Scientist: The target is a bacterial HicB-like antitoxin domain, and the binder is a nanobody. What makes this site chemically hard?

Colleague: It mixes demands. One helical face carries acidic side chains among greasy ones, and beside it lie a small, polar loop and strand edges with exposed backbone. A binder has to answer charge, grease and bare backbone together. Everything here, structures and outcomes alike, is computed: these are forecasts of how binding shifts, and no experiment stands behind them.

Scientist: Here are the two chains, each numbered sequentially from its first residue.

Target sequence: MEYTYTVIYEPAEDDGYLVHVPALNGATTHGTTKAEARAMAKDMIQGYIESLLKGGQLPPEESKGAYRGERVTVKIRVSVTV

Starting binder sequence: QVQLVESGGGLVQPGGSLRLSCAASGFTFSSSYMAWFRQAPGKEREGVSWLDGSGNLKTYVDSVKDRFTISRHNANNTVYLQMNMLKPEDTAIYYCAATKRRYIIKLENNYDYWGQGTQVTVSS

A model of the two together, with the target as the first chain:
């Protein structure tokens, strides 16, 4: 299954990037470069969705509204049961 | 083997303060993301505060914002929760939790390691 969410990148005080995903209850990470921040965003989205599916919950819908972030797609293998 | 050991709980009057500590061992503490959860009697366990590996990215549930402060001291492998202006509704067992993932996710099952908890009671 593929899931796509808007990722917001903001400059951090230490010359890196703060990363958050509004649709995933504000899940947050950090990267020291834009490329690292994007990789961390993908890992975070994947981890969030896997945790929800393991707990028997459906992934949330992407946020609606102003589009001011990068849309990031992750591919999740569907686990059997739970 | 990972261990998280909470301490510093106790009985305190409304408006009082407590500082919880969580001593960690058995993993690379400085890169691990840490959290505090709490469970009040008869309620589901809820997230309280979350902290990244550097100690710079901190988040809080709205009900404790401006009263609680999370911090870490990597040299002694300890995370802290300073609790000020305590209210009776803060009464709960407080749990320290850790994940090796390098992101803050507020879902309970994102956390791989848990302490045994420390009781905080706010009562007259």
């Amino acid at each position: 299954m593929e899931y796509t969410y808007t990722v917001i990148y903001e400059p951090a005080e230490d010359d890196g990037y703060l990363v958050h995903v509004p649709a995933l209850n504000g899940a947050t990470t950090h990267g020291t470069t834009k490329a690292e921040a994007r990789a961390m965003a993908k890992d975070m989205i994947q981890g969030y969705i896997e945790s929800l599916l393991k707990g028997g919950q459906l992934p949330p819908e992407e946020s609606k509204g102003a589009y001011r972030g990068e849309r990031v797609t992750v591919k999740i293998r569907v686990s059997v049961t739970v | 083997q990972v261990q998280l050991v909470e301490s510093g709980g106790g009985l305190v009057q409304p408006g009082g303060s407590l500082r919880l500590s969580c001593a960690a061992s058995g993993f690379t503490f400085s890169s691990s993301y840490m959290a505090w959860f709490r469970q009040a009697p008869g309620k589901e366990r809820e997230g309280v505060s979350w902290l990244d590996g550097s100690g710079n990215l901190k988040t809080y549930v709205d009900s404790v914002k401006d009263r609680f402060t999370i911090s870490r001291h990597n040299a002694n492998n300890t995370v802290y929760l300073q609790m000020n202006m305590l209210k009776p509704e803060d009464t709960a067992i407080y749990y320290c939790a850790a994940t090796k993932r390098r992101y803050i996710i507020k879902l309970e099952n994102n956390y791989d390691y848990w302490g045994q908890g420390t009781q905080v009671t706010v009562s007259s």

Colleague: On the target, the acids are Glu36 and Asp43, the greasy neighbours include Met40 and Met44, and the loop runs from Asn25 to Thr28. The starting binder has no trustworthy predicted placement on the target, so its contacts can't be read. It is the first baseline.

Scientist: Start in CDR3, the binder's longest loop. What would you expect if Leu107→Ile were applied to the binder and then tested against the target?

Colleague: Expect roughly unchanged binding. The baseline stays as it is. Neither version has a dependable pose, so no contact can explain the result. The substitution itself is mild, swapping one greasy side chain for another of equal size.

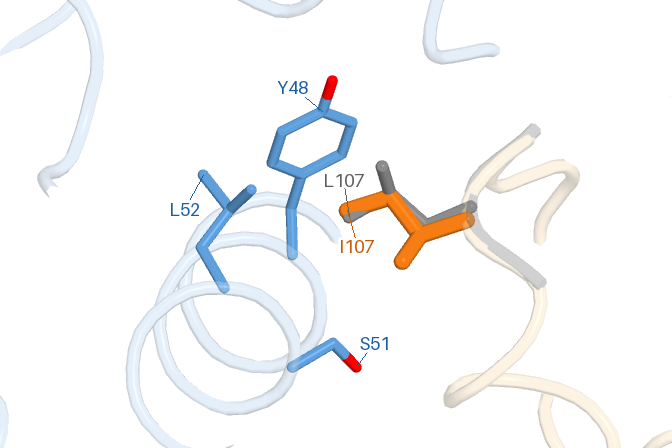
Close-up of Leu107→Ile, with the old side chain in gray, the new one in orange and target residues Tyr48, Ser51 and Leu52 in blue. These views use one predicted model apiece and draw its polar contacts as dashes; the description keeps to bonds found in a majority of the models.

Scientist: If the binder carried Ile104→Gln, also in CDR3, would its predicted binding get stronger?

Colleague: No, it would stay about the same, so the baseline doesn't move. This substitution is less mild, trading a greasy side chain for a polar one. But again neither version is placed reliably, and the result says little about what position 104 needs once the loop is docked.

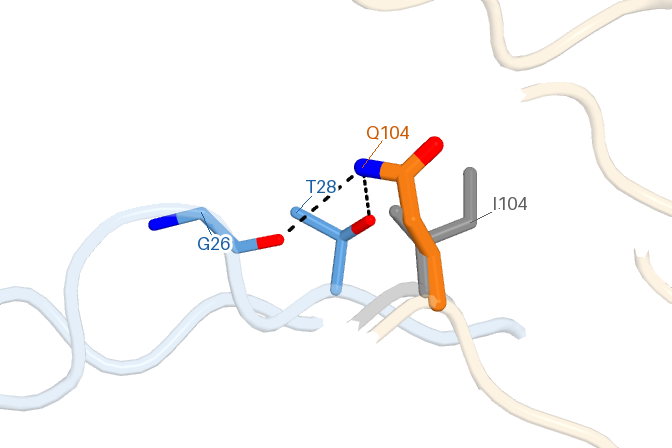
Close-up of Ile104→Gln, with target residues Gly26 and Thr28.

Scientist: Tell me plainly whether Tyr103→Arg, one residue earlier, helps or harms the predicted binding.

Colleague: Helps, and it becomes the baseline. The mutant now has a readable interface. Arg103 forms a salt bridge with the target's Asp43, hydrogen-bonds to that residue's backbone and lies against Met44. A likely reason is charge: arginine can pair with the acid, which neutral tyrosine cannot.

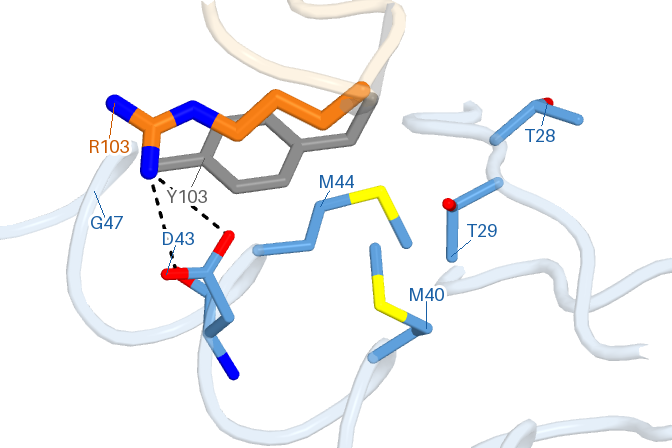
Close-up of Tyr103→Arg, with target residues Thr28, Thr29, Met40, Asp43, Met44 and Gly47.

Scientist: Rate Ile104→Arg as a modification to that baseline's binding.

Colleague: Harmful, most likely, and by a large margin, so Ile104 stays. In the baseline, Ile104 packs against the target's Thr28 and shares a backbone-to-backbone hydrogen bond with it. With Arg104 the dependable pose is gone. Perhaps a long, charged side chain is poorly suited to a spot where a compact, greasy one sits.

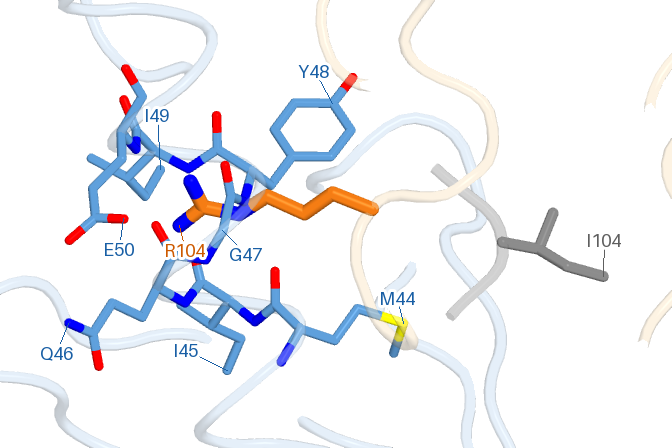
Close-up of Ile104→Arg, the variant laid onto the earlier design's pose, with target residues Met44 through Glu50.

Scientist: Over to CDR2. What would you expect if Asn56→Arg were applied?

Colleague: Expect roughly unchanged binding; the baseline keeps Asn56. That asparagine has no lasting contact with the target, while Arg56 gains a salt bridge with Asp14. The new pairing makes chemical sense, yet it brings no predicted gain. Possibly the charges are about as well off in water.

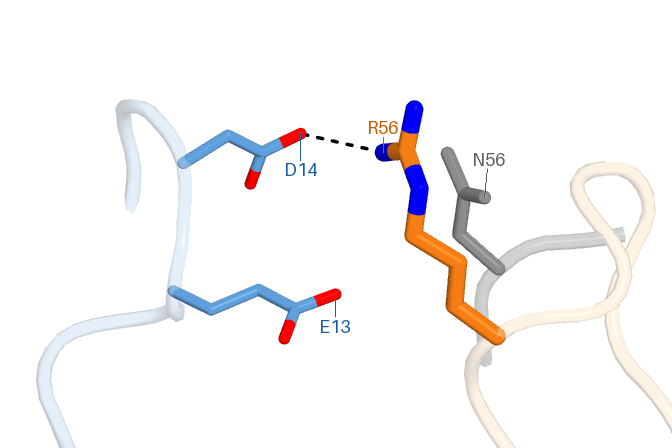
Close-up of Asn56→Arg, with target residues Glu13 and Asp14.

Scientist: If the binder carried Lys106→Ser, back in CDR3, would its predicted binding get stronger?

Colleague: No, it would weaken instead, and severely. The baseline keeps Lys106. The contacts don't account for this: Lys106 only grazes the target's Asn25, so little is visibly lost, yet the Ser106 mutant has no reliable pose at all.

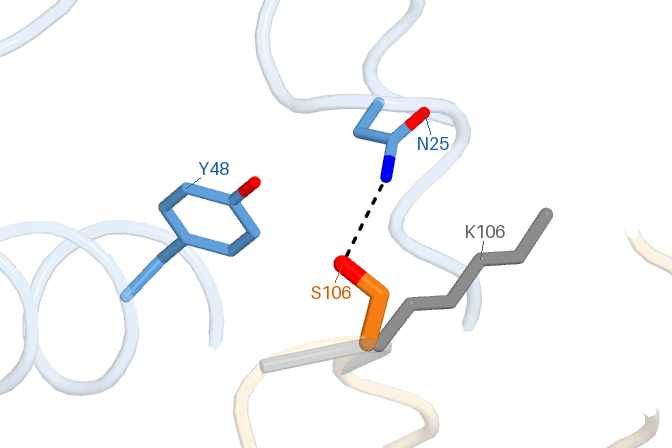
Close-up of Lys106→Ser, with target residues Asn25 and Tyr48.

Scientist: Tell me plainly whether Thr59→Arg, in CDR2, helps or harms the predicted binding.

Colleague: Helps, so Arg59 joins the baseline. The contacts explain it only in part. Thr59 has no stable partner on the target, and Arg59 makes just slight contact with Leu18 and Thr28. Elsewhere, the binder's Asn56 picks up a hydrogen bond to Asp14. Arginine's greater reach may matter, but that is a tentative reading.

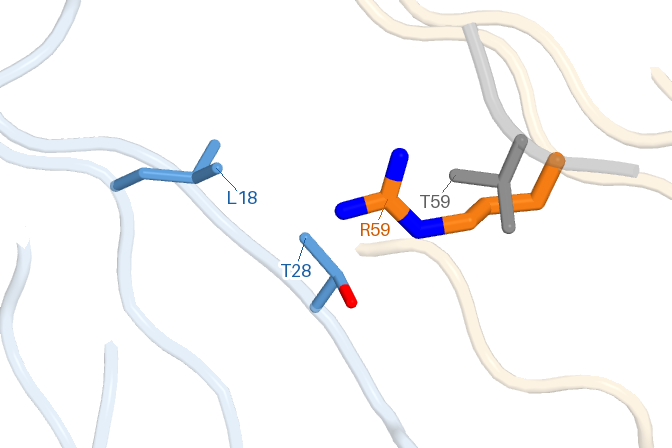
Close-up of Thr59→Arg, with target residues Leu18 and Thr28.

Scientist: Position 106 again, with a different replacement. Rate Lys106→Pro as a modification to the baseline's binding.

Colleague: Beneficial, most likely, and Pro106 is carried forward. Where Lys106 merely grazes Asn25, Pro106 packs against the target's Gly26, and Arg103 now also packs against Asp43. Proline is rigid, so it may help hold the loop in a shape that suits binding. Flexible Ser106 doing badly is consistent with that, though it doesn't prove it.

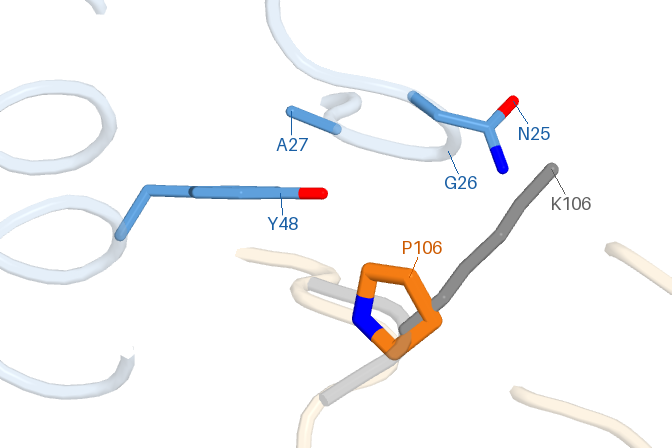
Close-up of Lys106→Pro, with target residues Asn25, Gly26, Ala27 and Tyr48.

Scientist: What would you expect if Arg103→Lys were applied? The positive charge is kept.

Colleague: Expect much weaker binding, likely, so Arg103 stays. It holds Asp43 by a salt bridge, a hydrogen bond to the backbone and packing, and it also touches Met44. Lys103 leaves no dependable pose. Charge alone seems insufficient: arginine's broader head group can form more hydrogen bonds at once than lysine's single amine.

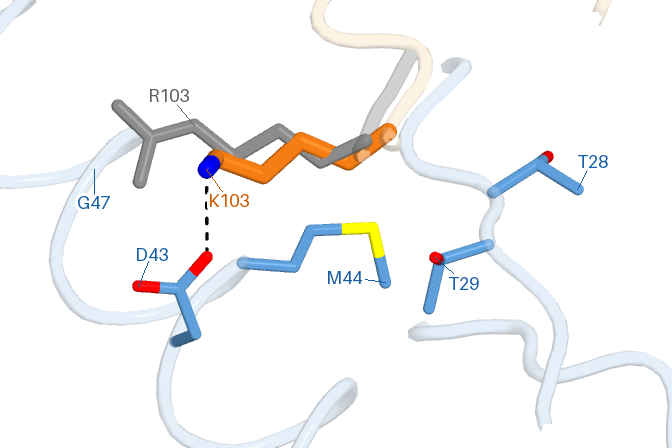
Close-up of Arg103→Lys, with target residues Thr28, Thr29, Asp43, Met44 and Gly47.

Scientist: If the binder carried Pro106→Thr, would its predicted binding get stronger?

Colleague: No, it would weaken instead, and the baseline keeps Pro106. Thr106 still packs against Gly26 and even adds a hydrogen bond to the backbone of Asn25. What disappears is Arg103's packing on Asp43, although that residue is unchanged. Losing proline's rigidity may outweigh the extra hydrogen bond.

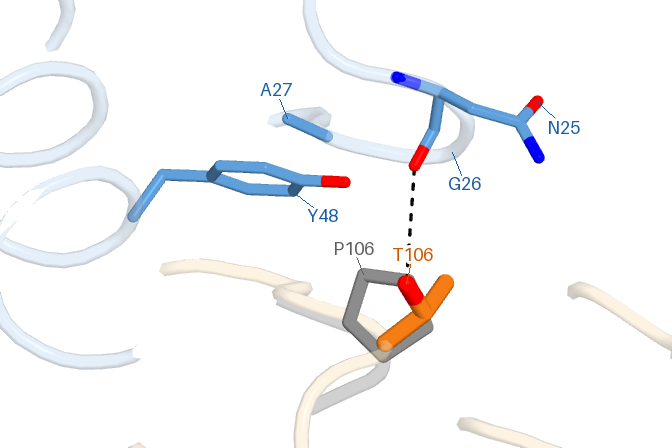
Close-up of Pro106→Thr, with target residues Asn25, Gly26, Ala27 and Tyr48.

Scientist: Further along CDR3, tell me plainly whether Asn109→Tyr helps or harms the predicted binding.

Colleague: Helps, and Tyr109 enters the baseline. Asn109 hydrogen-bonds to the backbone of the target's Ser51 and packs on Ser51 and Lys54. Tyr109 gives up that hydrogen bond but covers Ser51, Lys54 and Gly55. The broad aromatic ring probably repays the loss with more contact surface.

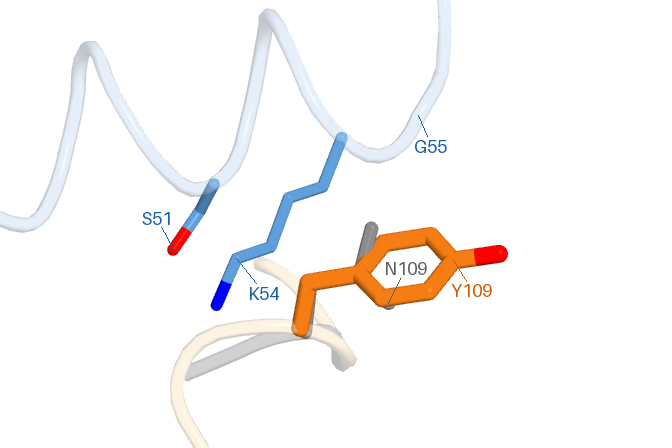
Close-up of Asn109→Tyr, with target residues Ser51, Lys54 and Gly55.

Scientist: Rate Arg102→Asn, in the same loop, as a modification to the baseline's binding.

Colleague: Neutral, most likely, so Arg102 stays by default. It has a salt bridge with Glu36, packing on Met40 and a hydrogen bond from its own backbone to Thr29. Asn102 keeps only the backbone bond. Since the predicted binding hardly shifts, the Glu36 pairing probably contributes little overall.

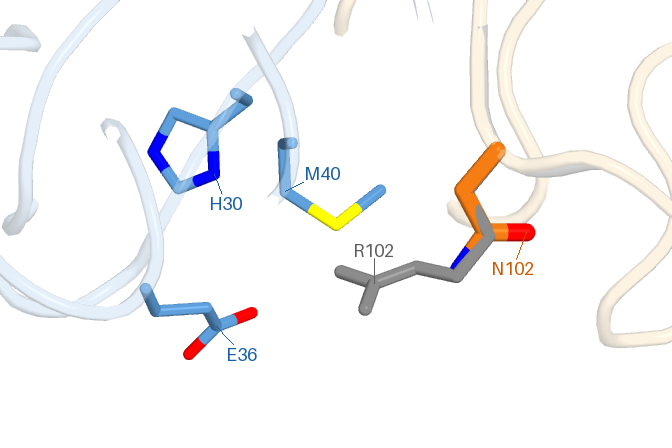
Close-up of Arg102→Asn, with target residues His30, Glu36 and Met40.

Scientist: The baseline now has Tyr109, so position 103 can be asked about again. What would you expect if Arg103→Lys were applied here?

Colleague: Expect much weaker binding, likely, just as before Tyr109 was present. Arg103 remains in the baseline, with its salt bridge and backbone hydrogen bond to Asp43 and its packing on Met44. Lys103 again has no trustworthy pose. The added ring doesn't rescue it, which fits the idea that arginine's head group matters beyond its charge.

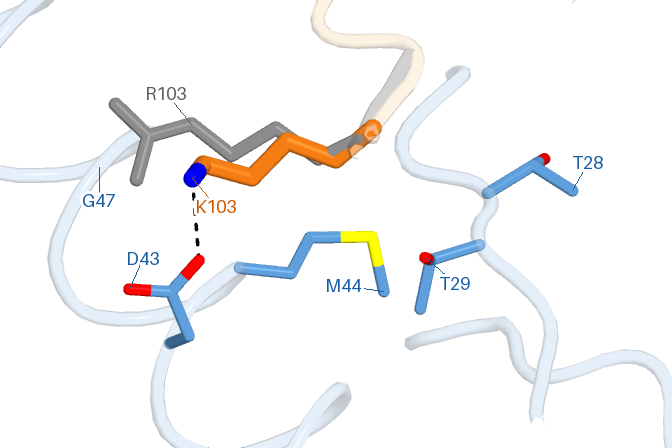
Close-up of Arg103→Lys on the later baseline, with target residues Thr28, Thr29, Asp43, Met44 and Gly47.

Scientist: If the binder carried Tyr33→Phe, in CDR1, would its predicted binding get stronger?

Colleague: No, binding would stay about the same, and Tyr33 remains. Neither side chain holds a lasting contact with the target. The substitution removes only a hydroxyl, and that group appears to do nothing important here.

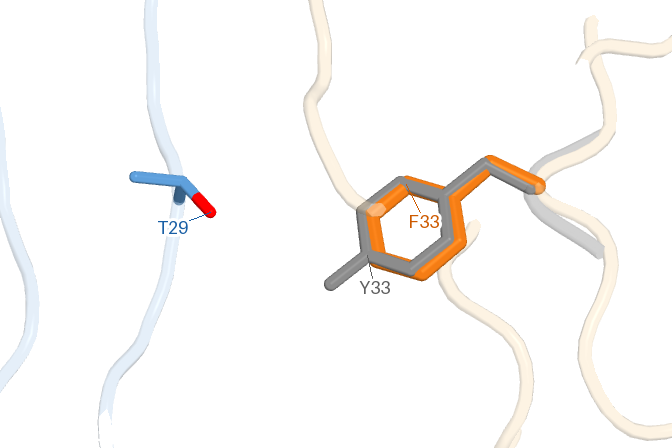
Close-up of Tyr33→Phe, with target residue Thr29.

Scientist: Tell me plainly whether Tyr33→Leu, which removes the ring as well, helps or harms the predicted binding.

Colleague: Neither, really; the baseline stands. Leu33 has no stable contact either. Nearby CDR2 contacts rearrange: Asn56 packs on the target's His30, while Leu57 gains Thr29 and His30 but loses Leu18. Those shifts seem to cancel out.

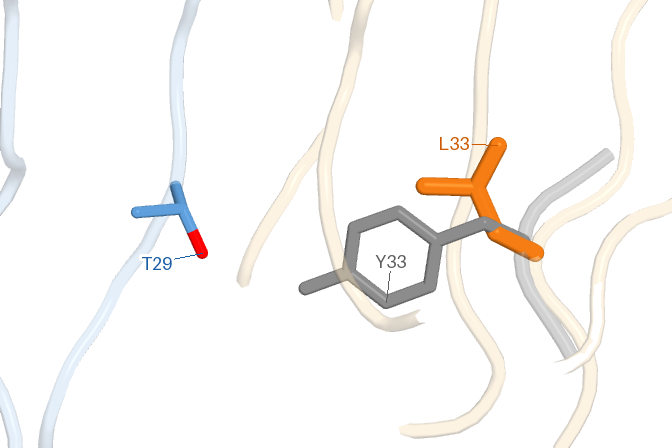
Close-up of Tyr33→Leu, with target residue Thr29.

Scientist: Back to CDR3. Rate Arg101→Asn as a modification to the baseline's binding.

Colleague: Harmful, most likely, so Arg101 stays. It forms a salt bridge with Asp43, the same acid that Arg103 holds, and Asn101 has no lasting contact with the target. Neutral asparagine can't replace the charge pairing, and Arg103 apparently doesn't make up for it.

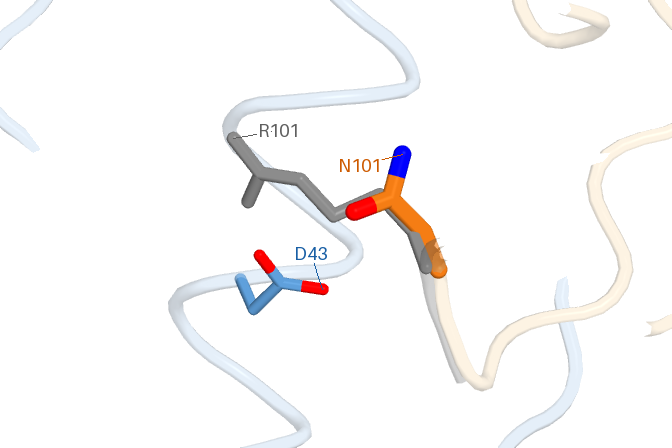
Close-up of Arg101→Asn, with target residue Asp43.

Scientist: What would you expect if Ile105→Leu were applied? It's about as gentle as a change can be.

Colleague: Expect weaker binding, likely, so the baseline keeps Ile105. That side chain packs on the target's Met44, Gly47 and Tyr48. Leu105 keeps the last two but trades Met44 for Ala27, while Pro106 gains contact with Tyr48. Size and greasiness are matched, so the difference may lie in where the side chain branches.

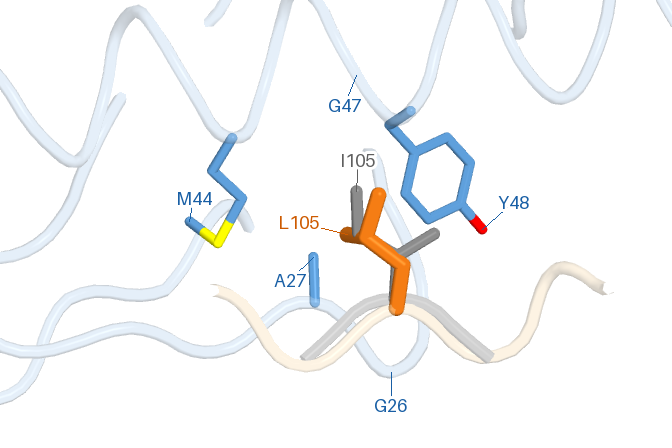
Close-up of Ile105→Leu, with target residues Gly26, Ala27, Met44, Gly47 and Tyr48.

Scientist: If the binder carried Tyr109→Ser, would its predicted binding get stronger?

Colleague: No, it would weaken instead, and Tyr109 stays. Ser109 touches only Ser51, dropping Lys54 and Gly55, and neighbouring Asn110 loses its backbone hydrogen bond to Ser51. There are gains elsewhere: Leu57 on Thr29, Arg59 hydrogen-bonding to Thr28, and Pro106 on Tyr48. They don't seem to compensate for losing the large ring.

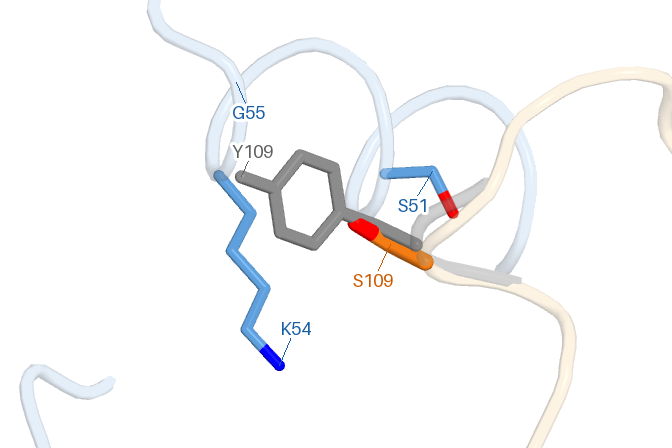
Close-up of Tyr109→Ser, with target residues Ser51, Lys54 and Gly55.

Scientist: Tell me plainly whether Ile105→Tyr helps or harms the predicted binding.

Colleague: Harms, and badly; Ile105 stays. Its packing on Met44, Gly47 and Tyr48 has no readable replacement, because the Tyr105 mutant lacks a dependable pose. The ring is probably too bulky, or its hydroxyl too polar, for this spot.

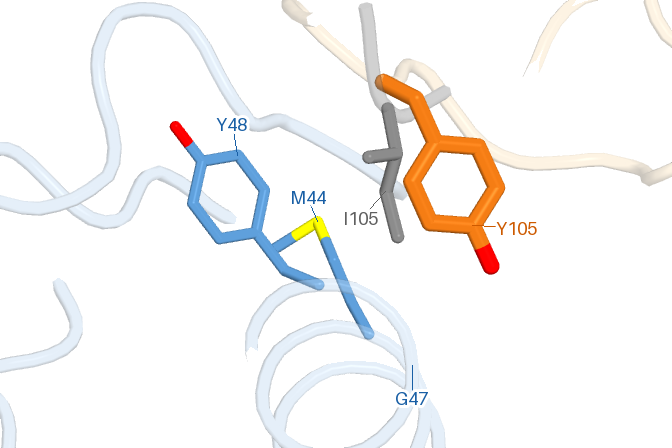
Close-up of Ile105→Tyr, with target residues Met44, Gly47 and Tyr48.

Scientist: So which design comes out on top?

Colleague: The baseline as it now stands, the start plus Tyr103→Arg/Thr59→Arg/Lys106→Pro/Asn109→Tyr. Its predicted binding is far better than the start's, and its modelled interface is a confident one.

Final binder sequence: QVQLVESGGGLVQPGGSLRLSCAASGFTFSSSYMAWFRQAPGKEREGVSWLDGSGNLKRYVDSVKDRFTISRHNANNTVYLQMNMLKPEDTAIYYCAATKRRRIIPLEYNYDYWGQGTQVTVSS

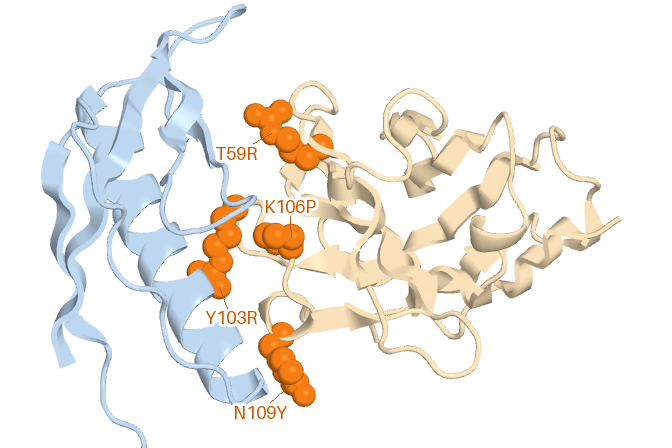
The whole final complex, with the target in pale blue, the binder in pale orange and the side chains that differ from the start as orange spheres.

Scientist: What does this target want from a binder, then?

Colleague: Mostly a well-fitted CDR3. At 103 the predictions favor arginine, bound to Asp43; lysine fails on both baselines where it is tried. Arginine at 101 supports it at the same acid. At 102 the choice looks freer, since asparagine does about as well.

Scientist: And the greasy positions?

Colleague: They favor isoleucine at 105, against Met44, Gly47 and Tyr48; leucine is worse and tyrosine much worse. Isoleucine also suits 104, beside Thr28, where arginine is to be avoided. Glutamine there is tried only before a readable pose exists, so it remains open. So does isoleucine at 107, where the final design's leucine packs on Tyr48, Ser51 and Leu52.

Scientist: What about the rest?

Colleague: Proline is favored at 106, beside Gly26, over lysine and threonine; serine does badly even against lysine. At 109 a broad aromatic ring over Ser51, Lys54 and Gly55 beats asparagine and serine. In CDR2, arginine at 59 helps for reasons the contacts leave unclear, and an extra charge at 56 adds nothing, despite reaching Asp14. Position 33 tolerates change. In short, the predictions favor arginines for Asp43, compact grease in the middle of the loop and a ring near its end. They warn against assuming that a similar side chain, or one more salt bridge, will do.